# Editing a nanobody against a BLUF domain protein

The target is a BLUF domain-containing protein from Sphingobacteriaceae.

Target sequence: MYFLIYTSYAKSTNEQMLSVLLVQAREKNKACGITGMLLYVRGTFIQLIEGEQAQVKSLYKVIQRDERHLAPVVLMEGEIAERFFSNWSMGYKSISAEQLASEESYKCLNSPSEENKHEIIQLFRILLNEHANYLPVENSFR

Starting nanobody, numbered sequentially rather than by an antibody scheme: QVQLVETGGGLVQPGGSLRLSCTASGFKFKGYSSTWYRQAPGKQRELVAVIQASDGRTNYTDSVRGRFTISRDNTKNMVYLQMNSLKPEDTAVYYCNVQLNFSWGQGTQVTVSS

Structure prediction before any mutation:
Amino acid sequence: MYFLIYTSYAKSTNEQMLSVLLVQAREKNKACGITGMLLYVRGTFIQLIEGEQAQVKSLYKVIQRDERHLAPVVLMEGEIAERFFSNWSMGYKSISAEQLASEESYKCLNSPSEENKHEIIQLFRILLNEHANYLPVENSFR
Amino acid sequence: QVQLVETGGGLVQPGGSLRLSCTASGFKFKGYSSTWYRQAPGKQRELVAVIQASDGRTNYTDSVRGRFTISRDNTKNMVYLQMNSLKPEDTAVYYCNVQLNFSWGQGTQVTVSS
């Protein structure tokens, strides 16, 4: 099993564009056996995707060409024993910068390494398990 | 702990040039993508330019492409925005930022008028 975390800059904060993006991402992720979580914070996307290595790397190439964001960069990637978000074709949370900064492991995103890999993954799990704002067409447990 | 200081704004005539500078304390720009945003009166803050840390690739909003150049000097921990052929619609407060930092500095005012 493989995972990849990247960040990028959203071109637009239009909620309709985000809704369309999430529907498309969930359909494609289901077809490719991809699970993960997308965070949106003050114009920034931070996304974790997981699945078979070939599928994860293929999806990231598509993400790199997506015109809805700019300057995607991989924060970390590697092998994992099992999925962290197996019930989520794509989880989504829009959070404030204050919410993100209140998590002790947030600082790990600025200096990702093998030593803090698990703290970064746990950050996503903690944020996902809090009450989240979901788009109207999103199902939290699929 | 991250503090961003923008400088180099001012009043300039249409067709003129300005060079904005950004310094940071509490982190180094190396390894992080850097951005310039601007906010005109009554408008939302918008992305102007980005320079990627990994390969130095740049991207610009359409209204400034060909006129503005983002650059950085990792040795001096500085990010720049060279602004040429300025137009009245470029009037705004300009802000720099870096990847995964969500605090804003005070910005620097750019005013383009005759």
């Amino acid at each position: 099993m493989y995972f990849l975390i990247y960040t990028s800059y959203a071109k637009s904060t239009n909620e309709q564009m985000l809704s369309v993006l999430l529907v498309q991402a969930r359909e494609k992720n289901k077809a490719c056996g991809i699970t993960g979580m997308l965070l949106y914070v003050r114009g920034t996307f931070i996304q974790l995707i997981e699945g078979e290595q070939a599928q994860v790397k293929s999806l990231y190439k598509v993400i790199q060409r997506d015109e809805r964001h700019l300057a995607p960069v991989v924060l970390m990637e590697g092998e994992i024993a099992e999925r962290f978000f197996s019930n989520w074709s794509m989880g989504y949370k829009s959070i404030s910068a204050e919410q993100l900064a209140s998590e002790e492991s947030y600082k790990c995103l600025n200096s990702p390494s093998e030593e803090n890999k698990h703290e970064i993954i746990q950050l996503f799990r903690i944020l996902l398990n809090e009450h989240a704002n979901y788009l109207p067409v999103e199902n939290s447990f699929r | 702990q991250v503090q961003l200081v923008e400088t180099g704004g001012g009043l300039v005539q249409p067709g003129g040039s300005l060079r904005l500078s950004c310094t940071a304390s509490g982190f180094k720009f190396k390894g992080y993508s850097s951005t310039w945003y601007r906010q005109a009166p009554g408008k939302q803050r918008e992305l102007v330019a980005v320079i990627q840390a990994s390969d130095g690739r740049t991207n610009y909003t359409d209204s400034v492409r060909g006129r503005f150049t983002i650059s950085r000097d990792n040795t001096k921990n500085m990010v720049y925005l060279q602004m040429n052929s300025l137009k009245p619609e470029d009037t705004a407060v300009y802000y720099c930022n870096v990847q995964l930092n969500f605090s804003w500095g005070q910005g620097t005012q750019v005013t383009v008028s005759s």

Every structure and binding outcome here comes from computation, not experiment.

## Binder edits to Arg50, Ile99 and Tyr103

The binder's Val50 rests on target Tyr9, Leu70 and Ala71, its Gln99 meets target Thr7 and Tyr9, and its Ser103 grazes target Arg42. What happens with arginine in place of Val50, isoleucine in place of Gln99 and tyrosine in place of Ser103?

The design ranks far lower than the start, which remains the running best. No reliable complex emerges, so the cause is unclear.

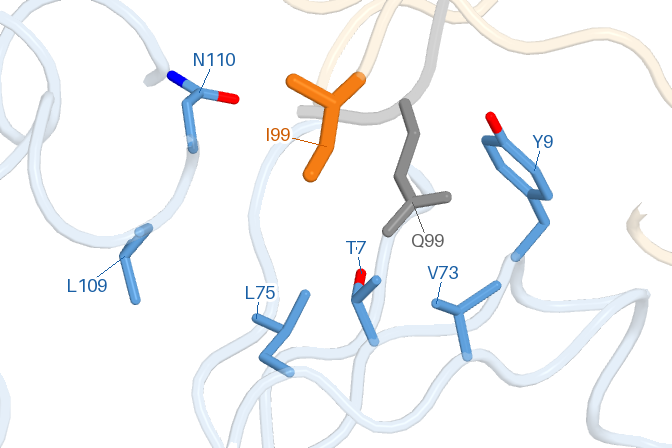
Isoleucine in place of Gln99, with the old side chain gray, the new one orange and target residues, including Thr7 and Tyr9, blue. These views use one predicted model apiece and draw its polar contacts as dashes; the text counts only contacts that most of the models share.

## Binder edits to Ile100 and Pro103

In CDR3, the binder's Leu100 nestles against target Ile46, Leu75 and Leu109, and its backbone hydrogen-bonds to target Tyr106. How does isoleucine in place of Leu100 fare alongside proline in place of Ser103?

Predicted binding is far weaker, and the nanobody's placement is uncertain. Either altered branching or a stiffer backbone could disturb the loop.

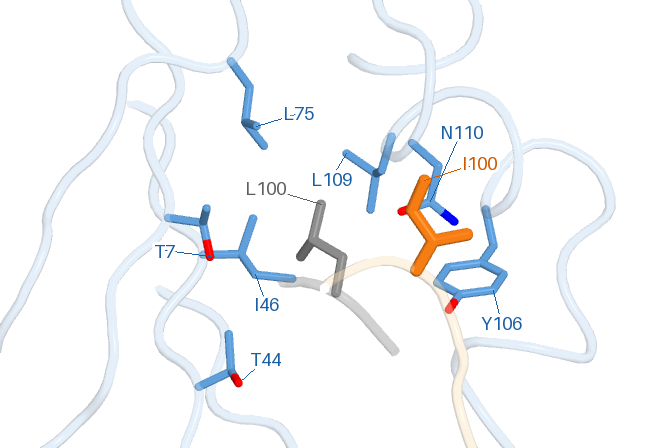
Isoleucine in place of Leu100, overlaid on the earlier pose beside target Ile46, Leu75 and Leu109.

## Binder edits to Thr50 and Lys103

What about threonine in place of Val50, against target Tyr9, Leu70 and Ala71, with lysine in place of Ser103, beside target Arg42?

The pair is predicted to be strongly deleterious and yields no dependable pose. Threonine may bury a hydroxyl in a greasy patch, or lysine may repel the arginine.

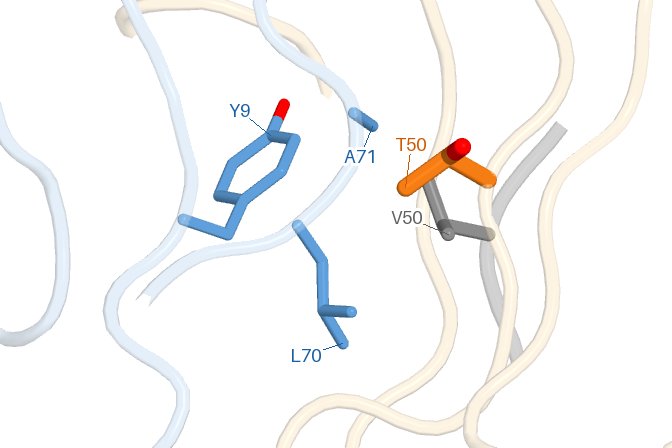
Threonine in place of Val50, with target Tyr9, Leu70 and Ala71.

## Binder edit to Tyr102

The binder's Phe102 sits among target Val41, Arg42, Thr44, Ala97, Leu100 and Tyr106, its backbone hydrogen-bonded to that arginine. What does tyrosine in place of Phe102 do?

It ranks far lower, with no trustworthy complex. Only a hydroxyl is added, so this largely nonpolar pocket probably lacks the room or a partner for it.

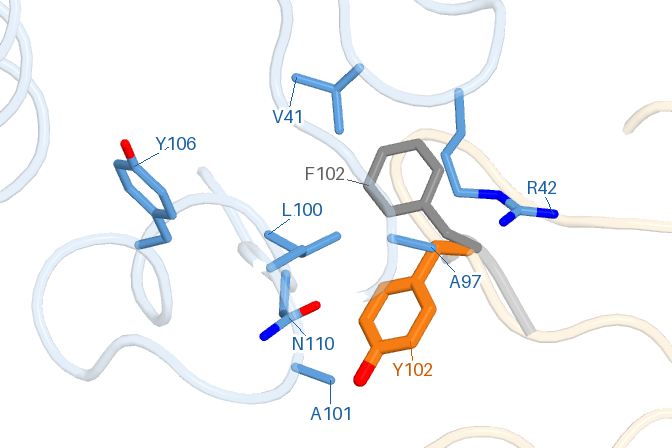
Tyrosine in place of Phe102, with target Val41, Ala97, Leu100 and Tyr106.

## Binder edit to Gly103

The binder's Ser103 only brushes target Arg42. What follows from glycine in place of Ser103?

Predicted binding is stronger, and this design becomes the running best. Gly103 makes no lasting contact with the target, so its contacts do not explain the gain. Extra backbone freedom may help CDR3 settle.

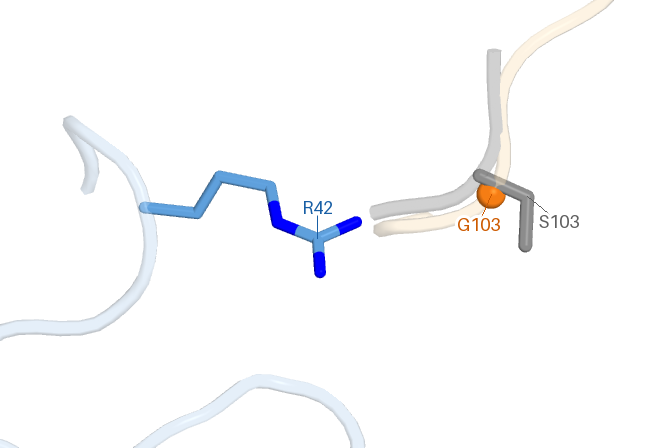
Glycine in place of Ser103, with target Arg42.

## Binder edit to Ile100

The binder's Leu100 now touches target Ile46, Leu75, Leu109 and Asn110. How does isoleucine in place of Leu100 do alone?

This step ranks far below the running best, and the nanobody cannot be placed reliably. These side chains are hydrophobic isomers, which suggests that the pocket selects for shape.

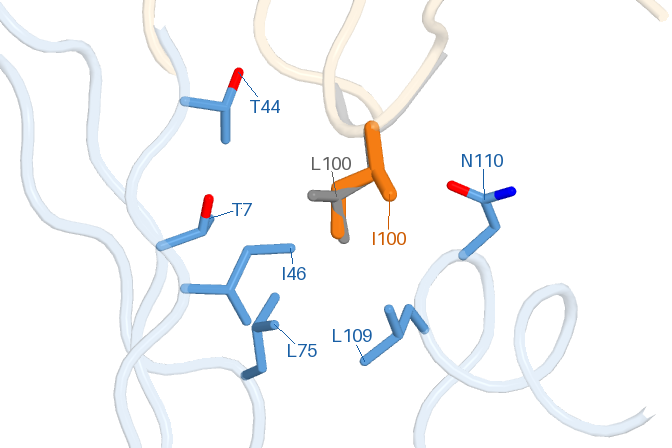
Isoleucine in place of Leu100, with target Ile46, Leu75, Leu109 and Asn110.

## Binder edits to Lys32 and Asn52

Tyr32 in CDR1 leans on target Asn110, and Gln52 in CDR2 on target Ala71. What comes of lysine in place of Tyr32 and asparagine in place of Gln52?

The pair is predicted to be beneficial and joins the running best. Lys32 hydrogen-bonds to the backbone of target Asn110, while Asn52 keeps the Ala71 contact and bonds to the backbone of target Pro72. The binder's Ser33 and Ala53 also settle onto target Tyr9 and Val73, respectively. The new bonds plausibly seat both loops, though neither edit is tested alone.

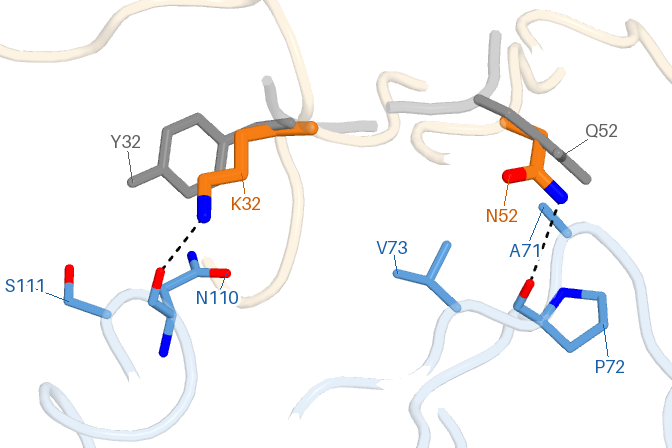
Lysine in place of Tyr32 and asparagine in place of Gln52, with target Ala71, Pro72 and Asn110.

## Binder edits to Phe54 and Tyr102

The binder's Ser54 skims target Pro72 and Val73, while its Phe102 fills the pocket by target Val41 and Ala97. Where do phenylalanine in place of Ser54 and tyrosine in place of Phe102 lead?

They lead to much weaker predicted binding and an unresolved pose. Tyr102 has a similar effect alone, so this step says little about Phe54.

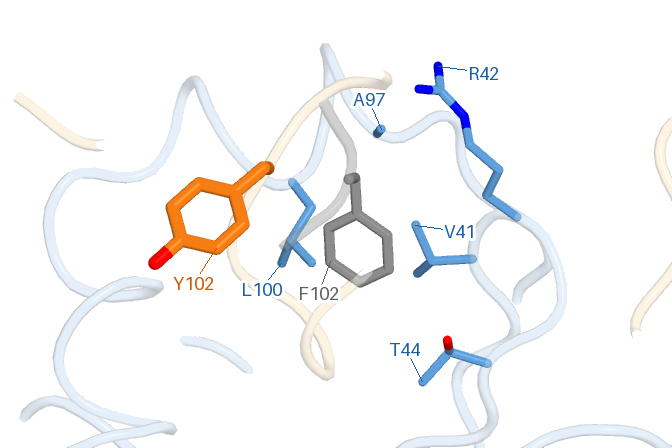
Tyrosine in place of Phe102, overlaid on the earlier pose beside target Val41, Arg42 and Ala97.

## Binder edits to Gly33 and Asp54

The binder's Ser33 lies against target Tyr9, and its Ser54 lightly meets target Pro72 and Val73. How do glycine in place of Ser33 and aspartate in place of Ser54 compare?

The design ranks lower. Gly33 bonds to target Tyr9 through its backbone, and Asp54 has no persistent contact. The binder's Gln99 gives up its hydrogen bonds to target Asn110 for bonds to target Tyr9 and Ala71, possibly a poor exchange.

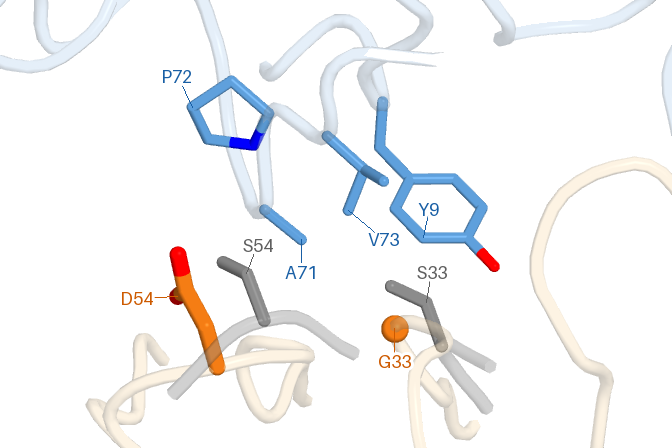
Glycine in place of Ser33 and aspartate in place of Ser54, with target Tyr9, Pro72 and Val73.

## Binder edits to Val35 and Met59

The binder's Thr35 touches target Tyr9, and its Asn59 touches target Leu70. What is the effect of valine in place of Thr35 and methionine in place of Asn59?

Predicted binding is weaker. Both positions keep their partners, Met59 also reaches target Ala71, and the binder's Leu47 meets target Leu70. However, the binder's Ser33 leaves target Tyr9, and its Gln99 again bonds to target Tyr9 instead of Asn110. The added packing apparently fails to offset these changes.

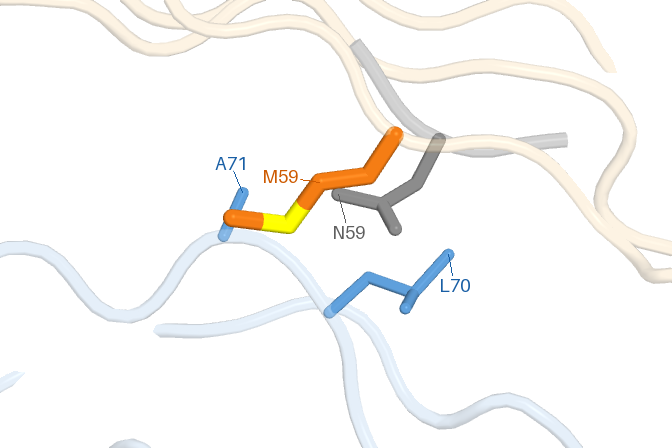
Methionine in place of Asn59, with target Leu70 and Ala71.

## Binder edits to Met52 and Ala99

The binder's Asn52 bonds to the backbone of target Pro72, while its Gln99 touches target Thr7 and bonds to target Asn110. What happens with methionine in place of Asn52 and alanine in place of Gln99?

This step is predicted to be severely deleterious, leaving no credible pose. Neither new side chain can reproduce the old hydrogen bonding, a likely cause, although their effects cannot be separated.

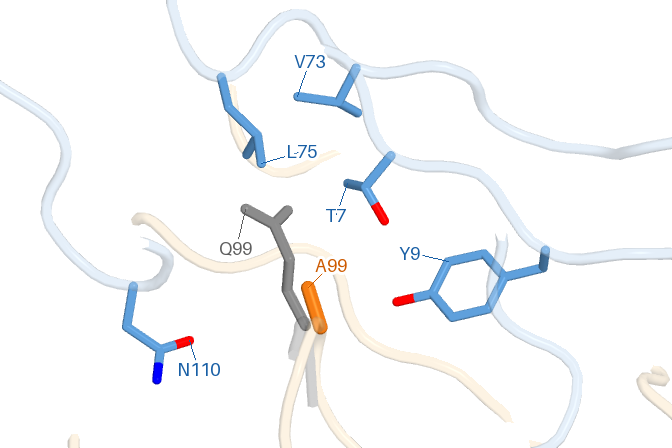
Alanine in place of Gln99, with target Thr7, Tyr9 and Asn110.

## Binder edits to Phe50 and Met102

The binder's Val50 covers target Tyr9, Leu70 and Ala71, and its Phe102 fits beside target Val41 and Ala97. What of phenylalanine in place of Val50 and methionine in place of Phe102?

The variant ranks much lower, and its position on the target is uncertain. Both edits stay hydrophobic, so crowding at position 50 or loss of the flat ring at 102 may be responsible.

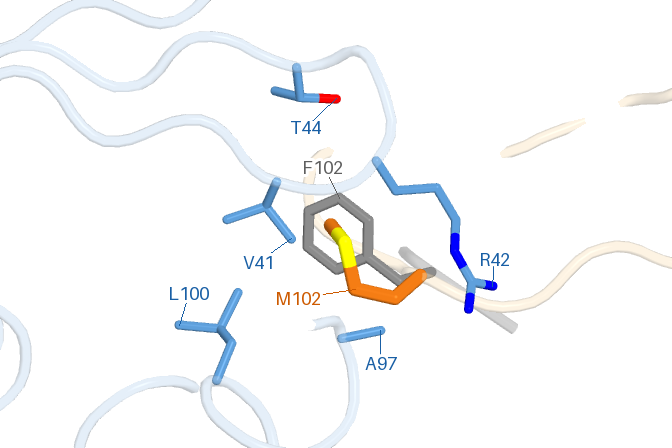
Methionine in place of Phe102, with target Val41, Thr44, Ala97 and Leu100.

## Binder edits to Gly53, Ala58 and Ser59

In CDR2, Ala53 contacts target Val73, Thr58 has no regular target partner, and Asn59 contacts target Leu70. How do glycine in place of Ala53, alanine in place of Thr58 and serine in place of Asn59 fare?

The design ranks higher, and all three edits enter the running best. Gly53 only grazes target Val73, but the binder's Ser54 now rests against it. Ser59 keeps target Leu70, and Ala58 remains unengaged. Smaller side chains may let the loop fit better, though no edit can be credited alone.

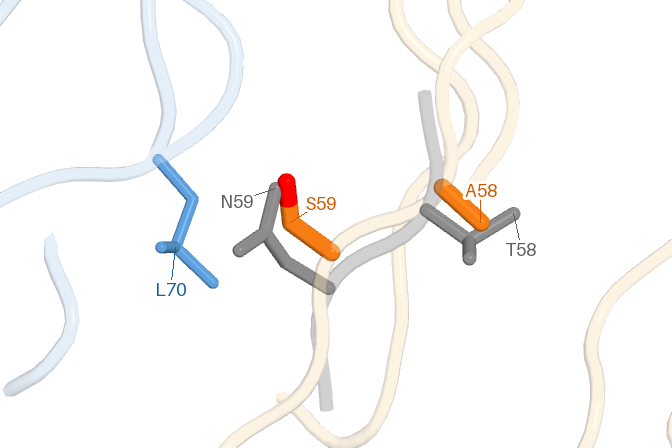
Serine in place of Asn59 and alanine in place of Thr58, with target Leu70.

## Binder edits to Asp33 and Gly99

With the binder's Ser33 on target Tyr9 and its Gln99 engaging target Thr7 and Asn110, what do aspartate in place of Ser33 and glycine in place of Gln99 bring?

Predicted binding is far weaker. Asp33 still touches target Tyr9, but Gly99 loses steady contact and the nanobody shifts, breaking the hydrogen bonds from its Lys32 and Asn52. Losing glutamine may remove a brace, and the new charge may also contribute.

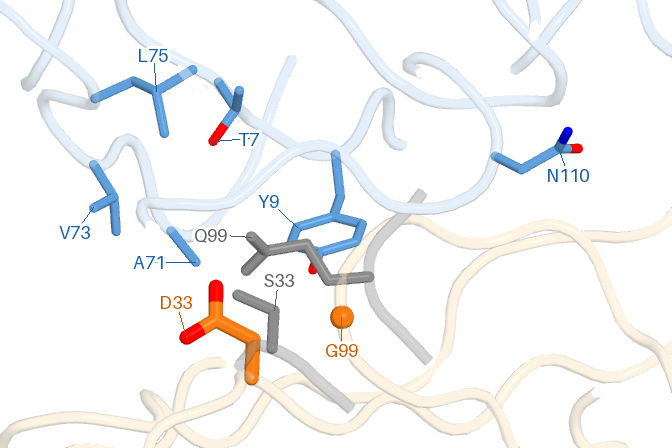
Glycine in place of Gln99 and aspartate in place of Ser33, with target Thr7, Tyr9 and Asn110.

## Binder edit to Lys53

The binder's Gly53 scarcely reaches target Val73. What changes with lysine in place of Gly53?

The edit is predicted to be deleterious. Lys53 lies against target Val73, but the binder's Ser54 loses that contact, its Ser33 leaves target Tyr9, and its Asn52 no longer bonds to target Pro72. The long side chain seems to displace its neighbours.

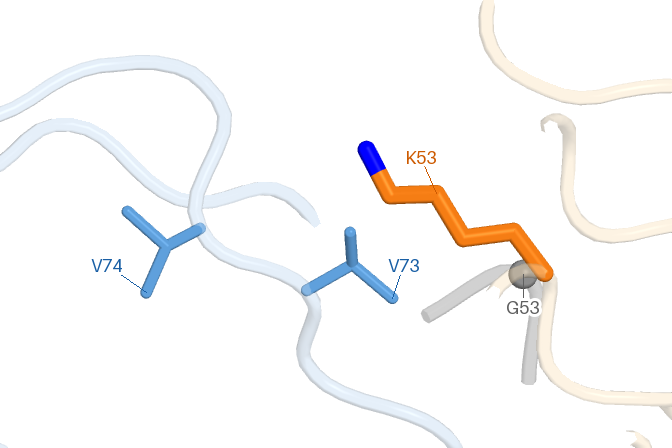
Lysine in place of Gly53, with target Val73 and Val74.

## Binder edit to Trp100

The binder's Leu100 sits among target Ile46, Leu75, Leu109 and Asn110. How does tryptophan in place of Leu100 rank?

It ranks far lower. Trp100 keeps those partners, adds target Thr7 and Thr44, and bonds to the backbone of target Leu109. Yet the binder's Lys32 and Asn52 lose their hydrogen bonds, so the bulky ring probably gains local contact at the expense of the other loops.

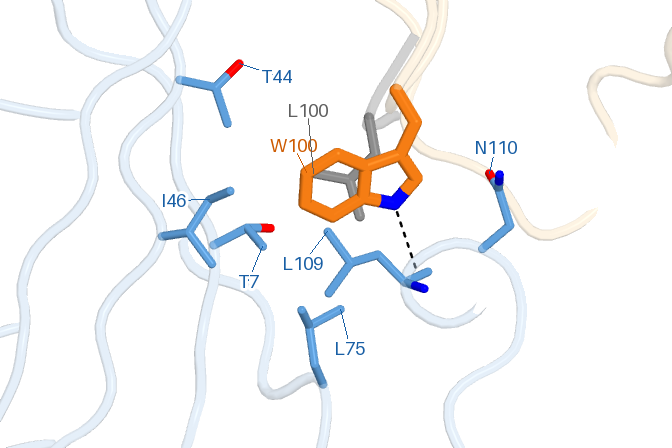
Tryptophan in place of Leu100, with target Thr7, Thr44, Ile46 and Leu109.

## Binder edit to Asn102

The binder's Phe102 still contacts target Val41, Arg42, Thr44, Ala97 and Leu100. What results from asparagine in place of Phe102?

Much weaker binding is predicted. Asn102 retains only target Arg42, the nanobody moves, and its Lys32 and Asn52 lose their bonds. A small polar side chain presumably cannot anchor this pocket.

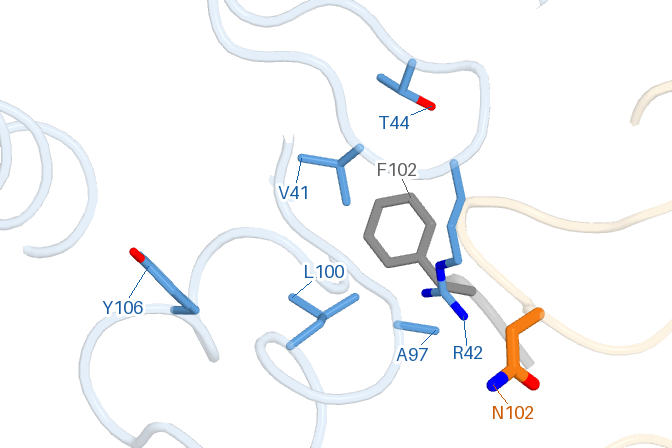
Asparagine in place of Phe102, with target Val41, Arg42, Thr44 and Ala97.

## What does this target want from a binder?

The overall best carries Lys32, Asn52, Gly53, Ala58, Ser59 and Gly103. It ranks far higher than the start, and its interface is predicted with confidence.

Final sequence: QVQLVETGGGLVQPGGSLRLSCTASGFKFKGKSSTWYRQAPGKQRELVAVINGSDGRASYTDSVRGRFTISRDNTKNMVYLQMNSLKPEDTAVYYCNVQLNFGWGQGTQVTVSS

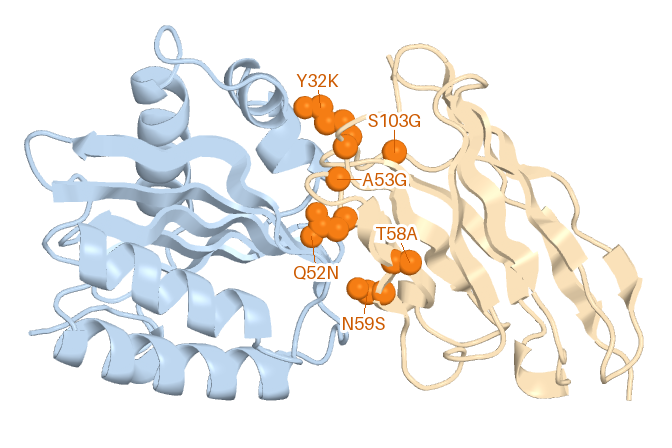
The final complex, with the target pale blue, the binder pale orange and side chains that differ from the start as orange spheres.

The predictions favor precisely shaped hydrophobic anchors in CDR3: leucine at 100, against target Ile46, Leu75 and Leu109, and phenylalanine at 102, among target Val41, Thr44, Ala97 and Leu100. Single edits argue against isoleucine or tryptophan at 100, and tyrosine or asparagine at 102.

Around these anchors, they favor hydrogen bonds from the binder's Lys32 and Gln99 to target Asn110, and from its Asn52 to the backbone of target Pro72. A compact, nonpolar Val50 appears to suit target Tyr9, Leu70 and Ala71. These preferences rest on combined edits and are less certain.

Small residues are favored at binder positions 53 and 103, and tentatively at 58 and 59. Bulk that adds local contact while disrupting hydrogen bonds elsewhere is best avoided, since such designs repeatedly show weaker predicted binding.